Q: The target is a MarR family transcriptional regulator from Xanthomonadaceae: MAFKRHPSELAKFIQNAKGENCVRARLWYAMRVLRSFTVSDLLAVAEIENRRTTSSFLNTLARAGFLVARRGNRGRREETSFRLARNSGPQCPAVLRNGAAVWDFNTNTEHPVK

The starting minibinder is: QPISAKEWNRRFFRSLVKVMRRRGIEMSKKYREKLKKIYKENPNPSDLEKEIQEILEEVEEENKKQ

Folding the sequences together gives this model.
Amino acid sequence: MAFKRHPSELAKFIQNAKGENCVRARLWYAMRVLRSFTVSDLLAVAEIENRRTTSSFLNTLARAGFLVARRGNRGRREETSFRLARNSGPQCPAVLRNGAAVWDFNTNTEHPVK
Amino acid sequence: QPISAKEWNRRFFRSLVKVMRRRGIEMSKKYREKLKKIYKENPNPSDLEKEIQEILEEVEEENKKQ
């Protein structure tokens, strides 16, 4: 999807992202502070209870190139670890089109989820 | 029920210490007090992200001496 959206669509898009952003903004801040983390790390520092939605968000960001995931050692029951790969700024990325893309508000760019 | 920015910062700092300890990184009192002060006095700690990161880097360097 191109960046050349109509201004009213961009405003609507931002408003929709803000509707979910309280939790995700806290997650993004935590990611930028920790730089390397697991889902459990983020749940603890951001005081978030919903593991499933947090894990889904991290995986979406990883598929869009914002994070690099390293699978944990299953024999030792280690969680997947994530490292912040794209730290463009303080504004939390927004997930578009039910997970098909991620919008970077700091650079106003769209990143496909692969 | 939003919690205040001050209360959120306090909880975040406490949890950060616990997460670092879980990773084998113990913060000395010097650095704990520096970070505690930042989170206590600044409602939006994102404005001080660089200072926070510098402190965390110093913590990691101190832990390498052990």
């Amino acid at each position: 999807m191109a960046f050349k959206r109509h201004p009213s669509e961009l405003a609507k898009f931002i408003q929709n992202a803000k509707g979910e952003n309280c939790v995700r903004a806290r997650l993004w801040y935590a990611m930028r502070v920790l730089r390397s983390f697991t889902v459990s790390d983020l749940l603890a520092v951001a005081e978030i209870e919903n593991r499933r939605t947090t894990s889904s968000f991290l995986n979406t960001l990883a598929r869009a190139g914002f994070l690099v995931a390293r699978r944990g050692n299953r024999g030792r029951r280690e969680e997947t670890s994530f490292r912040l790969a794209r730290n463009s700024g303080p504004q939390c990325p927004a997930v578009l089109r039910n997970g098909a893309a991620v919008w970077d508000f700091n650079t106003n760019t769209e990143h496909p989820v692969k | 029920q939003p919690i205040s920015a001050k209360e959120w910062n306090r909880r975040f700092f406490r949890s950060l210490v616990k997460v670092m300890r879980r990773r084998g990184i113990e913060m000395s009192k010097k650095y704990r007090e520096k970070l505690k002060k930042i989170y206590k006095e600044n409602p939006n700690p994102s404005d001080l992200e660089k200072e926070i990161q510098e402190i965390l880097e110093e913590v990691e360097e101190e832990n390498k001496k052990q």

A: Every structure and binding effect described here is predicted, not measured.

Q: What does S15R, in the binder's first helix, do?

A: Computed binding stays about level. Ser15 hydrogen-bonds to the backbone of target Ala44. Arginine adds a bond to the backbone of target Val45 and a salt bridge with Glu47. However, binder Arg11 stops resting against Glu47 and binder Gln53 loses a hydrogen bond, which may cancel the gain. The starting design remains the template for substitutions.

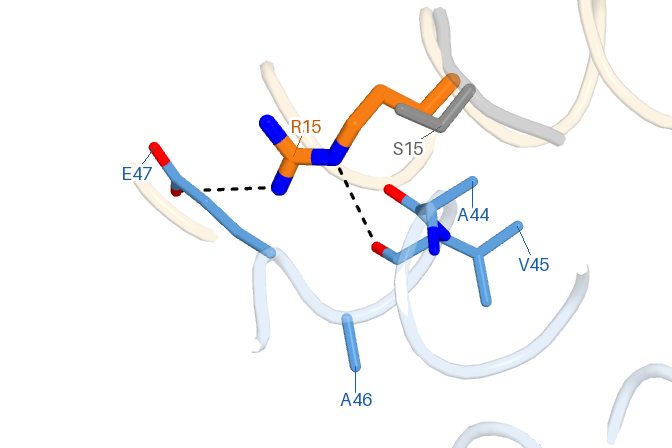
S15R is shown near target Ala44, Val45, Ala46 and Glu47, with the old side chain gray, the new one orange and target residues blue. The close-ups each come from a single predicted structure, whose polar contacts are dashed; a bond that most other predictions lack is treated as absent in the text.

Q: What about I55V, in the third helix?

A: It is predicted to weaken binding and is dropped. Binder Ile55 has no lasting contact with the target, yet the variant cannot be placed reliably. Contacts do not explain this, though the smaller valine might support the binder's fold less well.

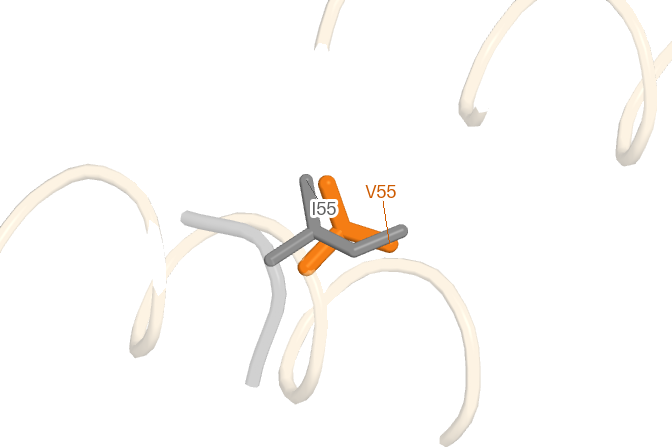
I55V is shown with no target residue close enough to draw.

Q: How does S15R fare together with R23K, also in the first helix?

A: Computed binding goes up sharply, and the pair enters the template. Arg15 again engages target Ala44, Val45 and Glu47. Lys23 keeps arginine's salt bridge with target Asp41 and hydrogen bond to the Ser36 backbone, and also lies against Asp41. Binder Trp8 trades target Tyr29 for Ala46, while binder Leu16 reaches Val45. Since S15R alone is neutral, lysine appears important, but whether it needs Arg15 is untested.

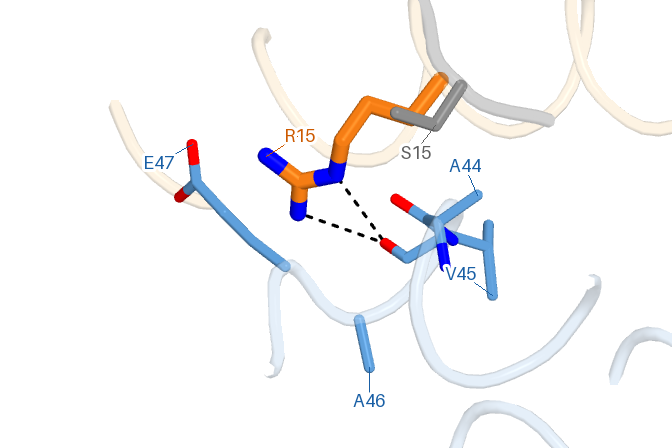
S15R appears beside target Ala44, Val45, Ala46 and Glu47.

Q: Does reversing a charge in the third helix with K50E matter?

A: The variant scores about the same, so the template keeps Lys50. Neither side chain steadily touches the target, which probably explains the tolerance.

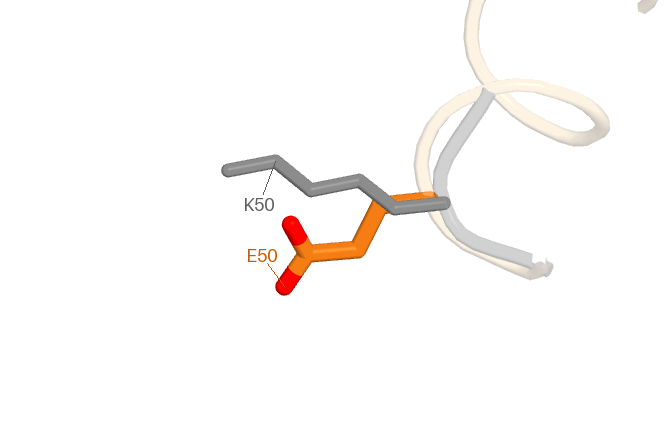
K50E is shown without target residues, none being near enough.

Q: And S46D, in the same helix?

A: It scores below the template and is set aside. Ser46 grazes target Tyr29, whereas aspartate sits against target Pro90 without forming a salt bridge. An unpaired charge at the interface may be costly, but packing is also gained elsewhere, so the contacts give no clear explanation.

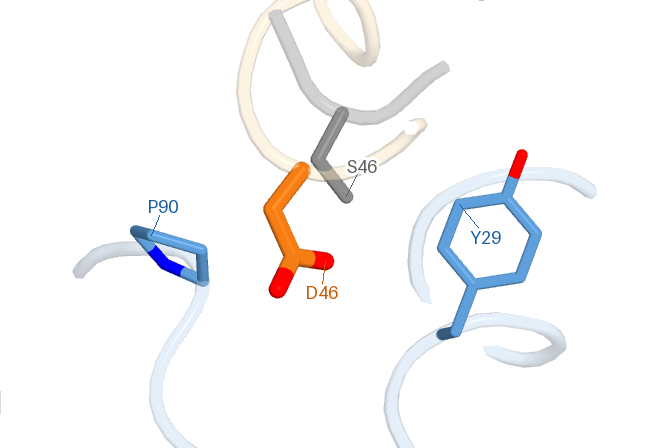
S46D is drawn with target Tyr29 and Pro90.

Q: What happens with R11K, in the first helix?

A: Computed binding goes down, so Arg11 stays. It makes marginal contact with target Glu47, while lysine makes no steady contact. Both are positive, so arginine's longer reach may be the difference.

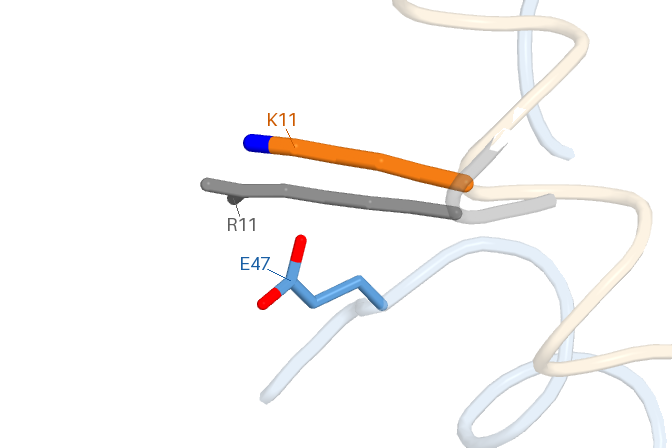
R11K appears alongside target Glu47.

Q: What comes of combining E49F and L56H in the third helix?

A: The pair is predicted to diminish binding greatly and is discarded. In the template, Glu49 forms a salt bridge with target Arg32, and Leu56 rests against target Val33. The variant has no dependable binding arrangement. Phenylalanine cannot pair with a charge and histidine is more polar than leucine, so either could be responsible.

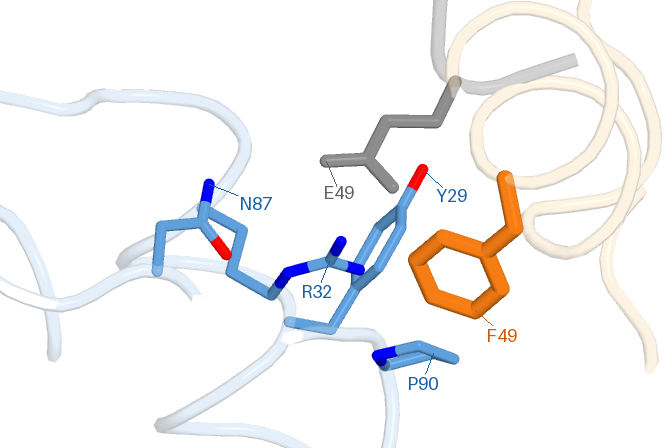
E49F is laid onto the earlier design's pose, near target Tyr29, Arg32, Asn87 and Pro90.

Q: How about R15Y in the first helix with Q53F in the third?

A: That variant is far inferior by the score, leaving the template unchanged. Tyr15 touches target Ala44 and Val45 but lacks arginine's backbone hydrogen bonds and salt bridge. Phe53 lies against target Arg32 and Val33, whose backbone glutamine hydrogen-bonds to. The binder also shifts. Aromatic packing seems a poor replacement for these polar links, though the trial cannot separate the substitutions.

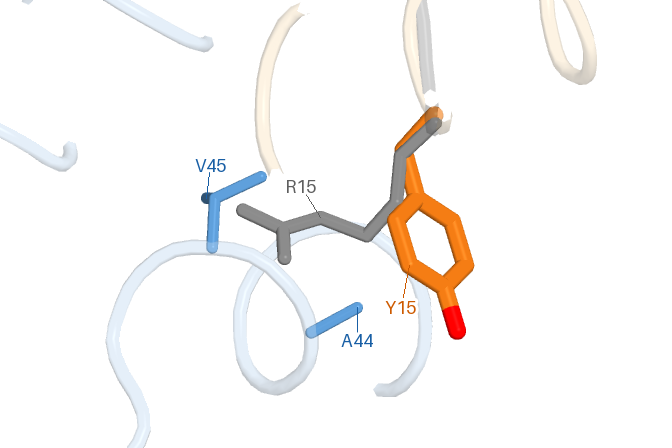
R15Y is shown near target Ala44 and Val45, with the old binder laid onto the new pose.

Q: What does R15E do on its own?

A: It scores far below the template, which retains Arg15. Glutamate touches target Ala44 and Val45, but its side chain cannot donate hydrogen bonds to their backbone. The salt bridge with target Glu47 disappears too, and the two negative charges probably repel.

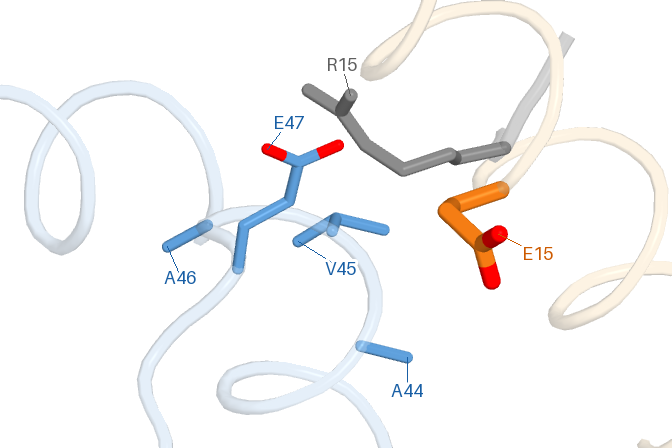
R15E is drawn beside target Ala44, Val45, Ala46 and Glu47.

Q: And R15P with K23A?

A: Computed binding goes down steeply, and neither is kept. The variant's placement is uncertain. The substitutions remove the side chains that form salt bridges with target Glu47 and Asp41, and proline may also distort the binder's first helix because it lacks a backbone amide hydrogen.

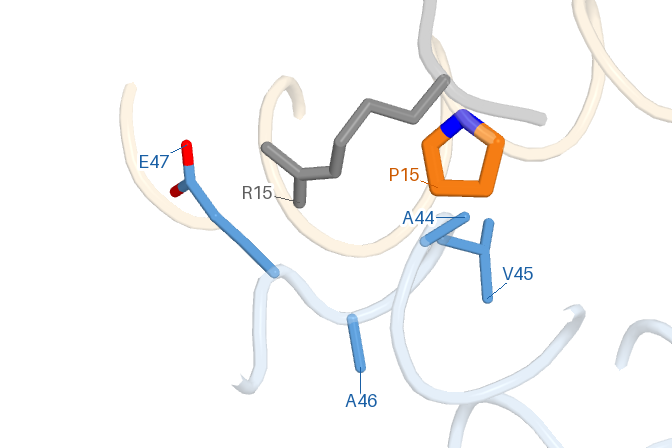
R15P is overlaid on the earlier design's pose, by target Ala44, Val45, Ala46 and Glu47.

Q: Q53E keeps roughly the same shape. What is its effect?

A: It is predicted to weaken binding greatly, so Gln53 remains. Glutamine hydrogen-bonds to the backbone of target Arg32 and Val33 and leans against Arg35. Glutamate exchanges those contacts for a salt bridge with Arg35. The site apparently needs an amide that can donate hydrogen bonds more than it needs a matching charge.

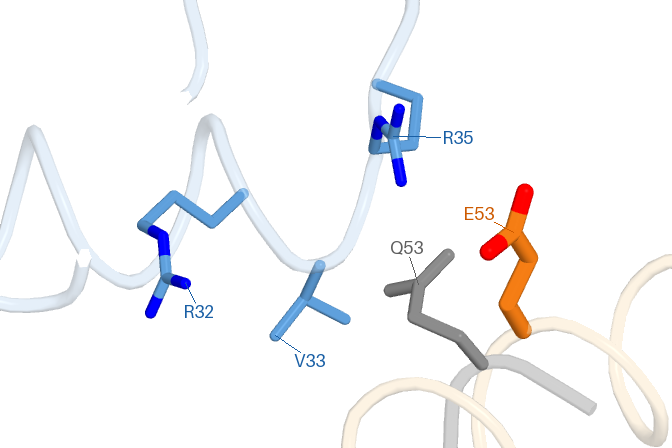
Q53E appears with target Arg32, Val33 and Arg35.

Q: What about the neighboring substitutions R15I and L16V?

A: Together they are inferior by the score and are not adopted. The binder shifts, and Ile15 meets target Arg26, Tyr29, Ala30 and Ala46, without arginine's polar links. Where Leu16 sits against target Val33 and Val45, Val16 only brushes Tyr29 and Val33. Binder Phe12 also loses Ala30 and Val33. The new packing apparently fails to repay these losses.

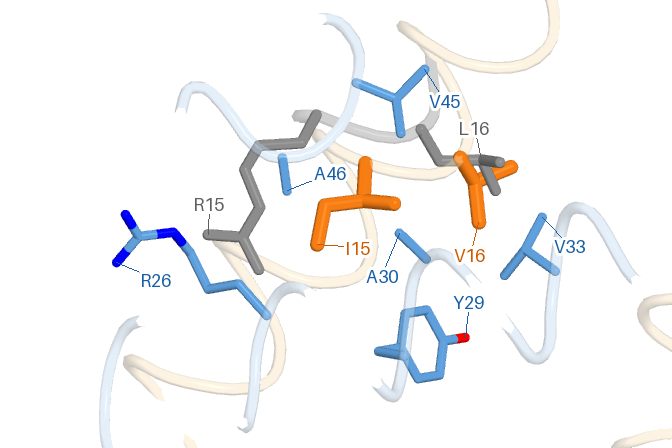
R15I and L16V are shown near target Arg26, Tyr29, Ala30, Val33, Val45 and Ala46, with the old binder laid onto the new pose.

Q: How does R11K do when paired with K23L?

A: The pair scores far below the template and is dropped. No reliable complex emerges. Leucine cannot reproduce Lys23's salt bridge with target Asp41 or its hydrogen bond to the Ser36 backbone. R11K alone costs less, suggesting that losing Lys23 adds to the damage.

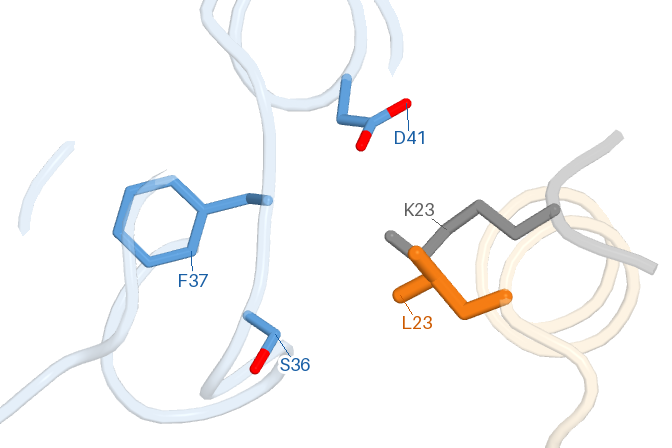
K23L is drawn with target Ser36, Phe37 and Asp41.

Q: What follows from V19I, in the first helix?

A: Computed binding goes down by a large margin, so Val19 stays. Valine fits against target Asp41, Ala44 and Val45. Isoleucine loses Ala44, and binder Leu16 loses Val45. The space may be too tight for an extra carbon, though these modest changes only partly explain so large a drop.

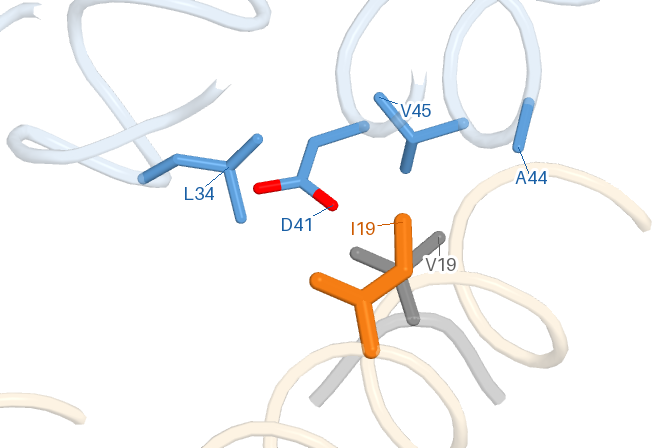
V19I appears among target Leu34, Asp41, Ala44 and Val45.

Q: And F12D, in that same helix?

A: It is predicted to diminish binding severely and is rejected. Phe12 covers a hydrophobic patch formed by target Tyr29, Ala30, Val33 and Val45. With aspartate, the binder has no trustworthy placement. A short, charged side chain would probably fill this patch poorly and be costly to remove from water.

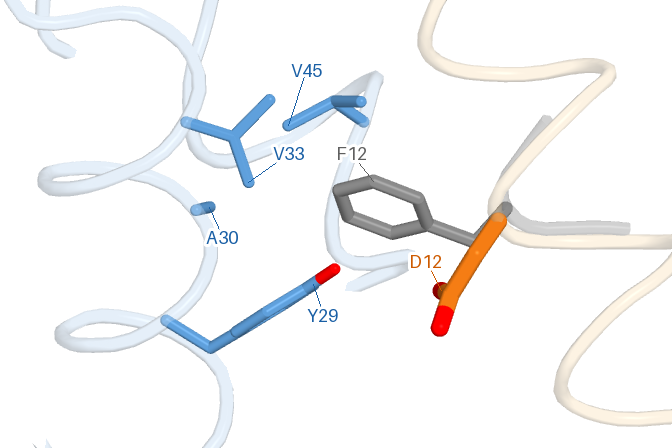
F12D is laid onto the earlier design's pose, beside target Tyr29, Ala30, Val33 and Val45.

Q: What if F12Q is combined with L56A?

A: The result is far inferior by the score, and the template stands. Glutamine replaces the ring on the hydrophobic patch, while alanine shortens the side chain that reaches target Val33. How this variant would sit is unclear. Lost nonpolar contact is a plausible cause, but each substitution's share is unknown.

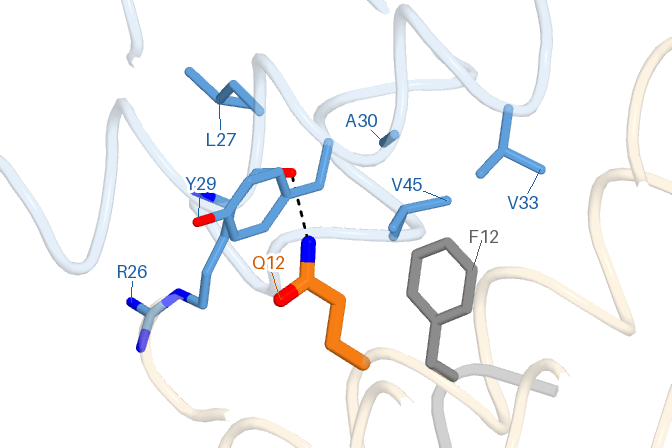
F12Q is shown with target Arg26, Leu27, Tyr29, Ala30, Val33 and Val45.

Q: What does M20Y do in the first helix?

A: It is predicted to strengthen binding, and Tyr20 joins the template. Methionine has no persistent target contact, while tyrosine just reaches target Leu34. That light touch hardly explains the gain; the ring might also steady the binder's own helices.

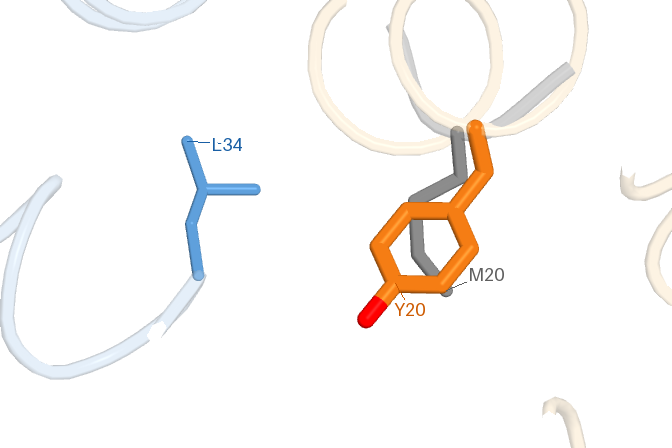
M20Y appears next to target Leu34.

Q: How does L16E fare?

A: It scores far below the new template, so Leu16 is retained. Leucine nestles against target Val33 and Val45, whereas the variant cannot be positioned with confidence. Those valines offer a carboxylate no partner, so burying one there is probably unfavorable.

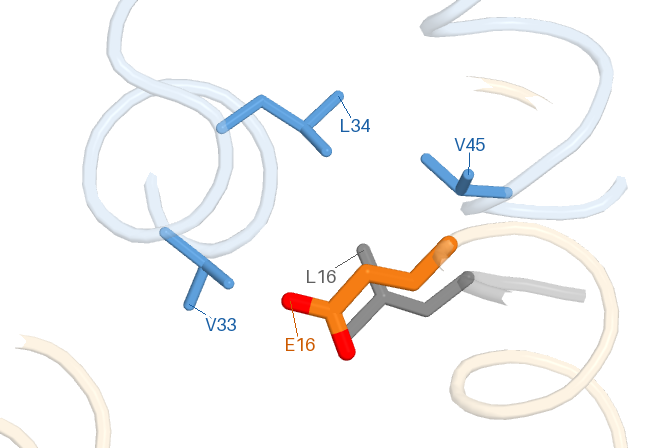
L16E is drawn near target Val33, Leu34 and Val45.

Q: What does S46D do on the template carrying Tyr20?

A: Here it is predicted to boost binding, and it is kept. Ser46 only skims target Tyr29 and Arg32. Aspartate settles against Tyr29 and Pro90 and forms a salt bridge with Arg32, while binder Glu49 gains a hydrogen bond to target Asn87. That salt bridge is absent in the earlier S46D trial, which may explain the reversal. The templates differ only by M20Y, though the contacts do not reveal how it exerts this influence.

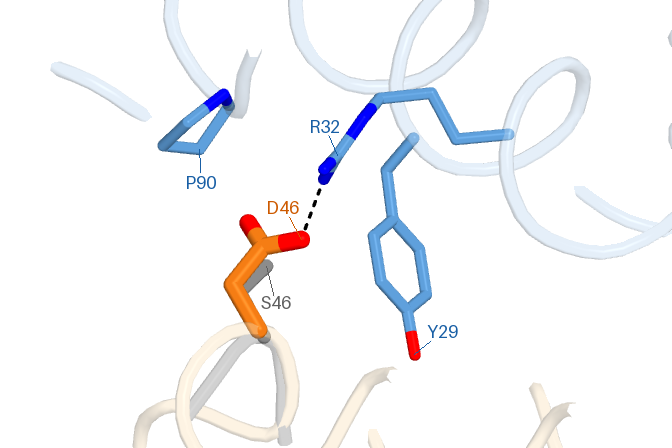
S46D appears with target Tyr29, Arg32 and Pro90.

Q: Which design is best overall?

A: The one carrying S15R, M20Y, R23K and S46D, which scores far above the start and has a confidently predicted interface. Its sequence is: QPISAKEWNRRFFRRLVKVYRRKGIEMSKKYREKLKKIYKENPNPDDLEKEIQEILEEVEEENKKQ

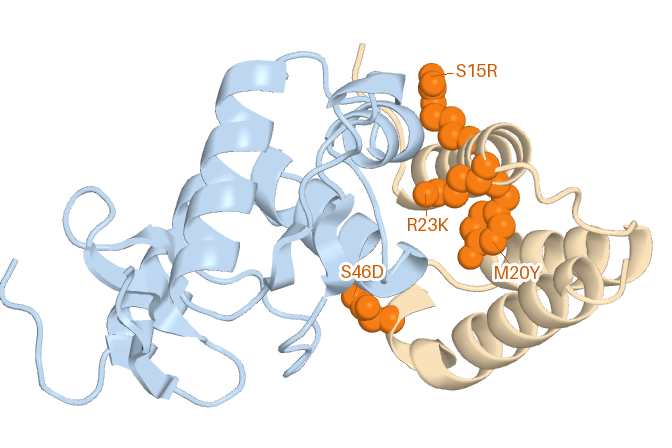
The whole final complex shows the target in pale blue, the binder in pale orange and side chains that differ from the start as orange spheres.

Q: What does this target want from a binder?

A: The predictions favor a hydrophobic center, with binder Phe12, Leu16, Val19 and Leu56 covering the surface around target Tyr29, Ala30, Val33 and Val45. Binder Trp8, Tyr39 and Pro45 extend that cover, and tyrosine is preferred to methionine at binder position 20.

Around the center, they favor matched charges. Binder Arg11 and Arg15 pair with target Glu47, and binder Lys23 with target Asp41. Along the third helix, binder Asp46 and Glu49 pair with target Arg32, and binder Glu57 and Glu60 with target Arg35. Asp46 helps only in the template with Tyr20, where its salt bridge forms. Binder position 53 is best served, among the residues tried, by glutamine, which bonds to the target's backbone.

The predictions argue against acidic residues at binder positions 12, 15, 16 and 53, and against giving up polar links for packing alone. Even conservative substitutions deserve caution, since R11K, V19I and I55V each lower computed binding.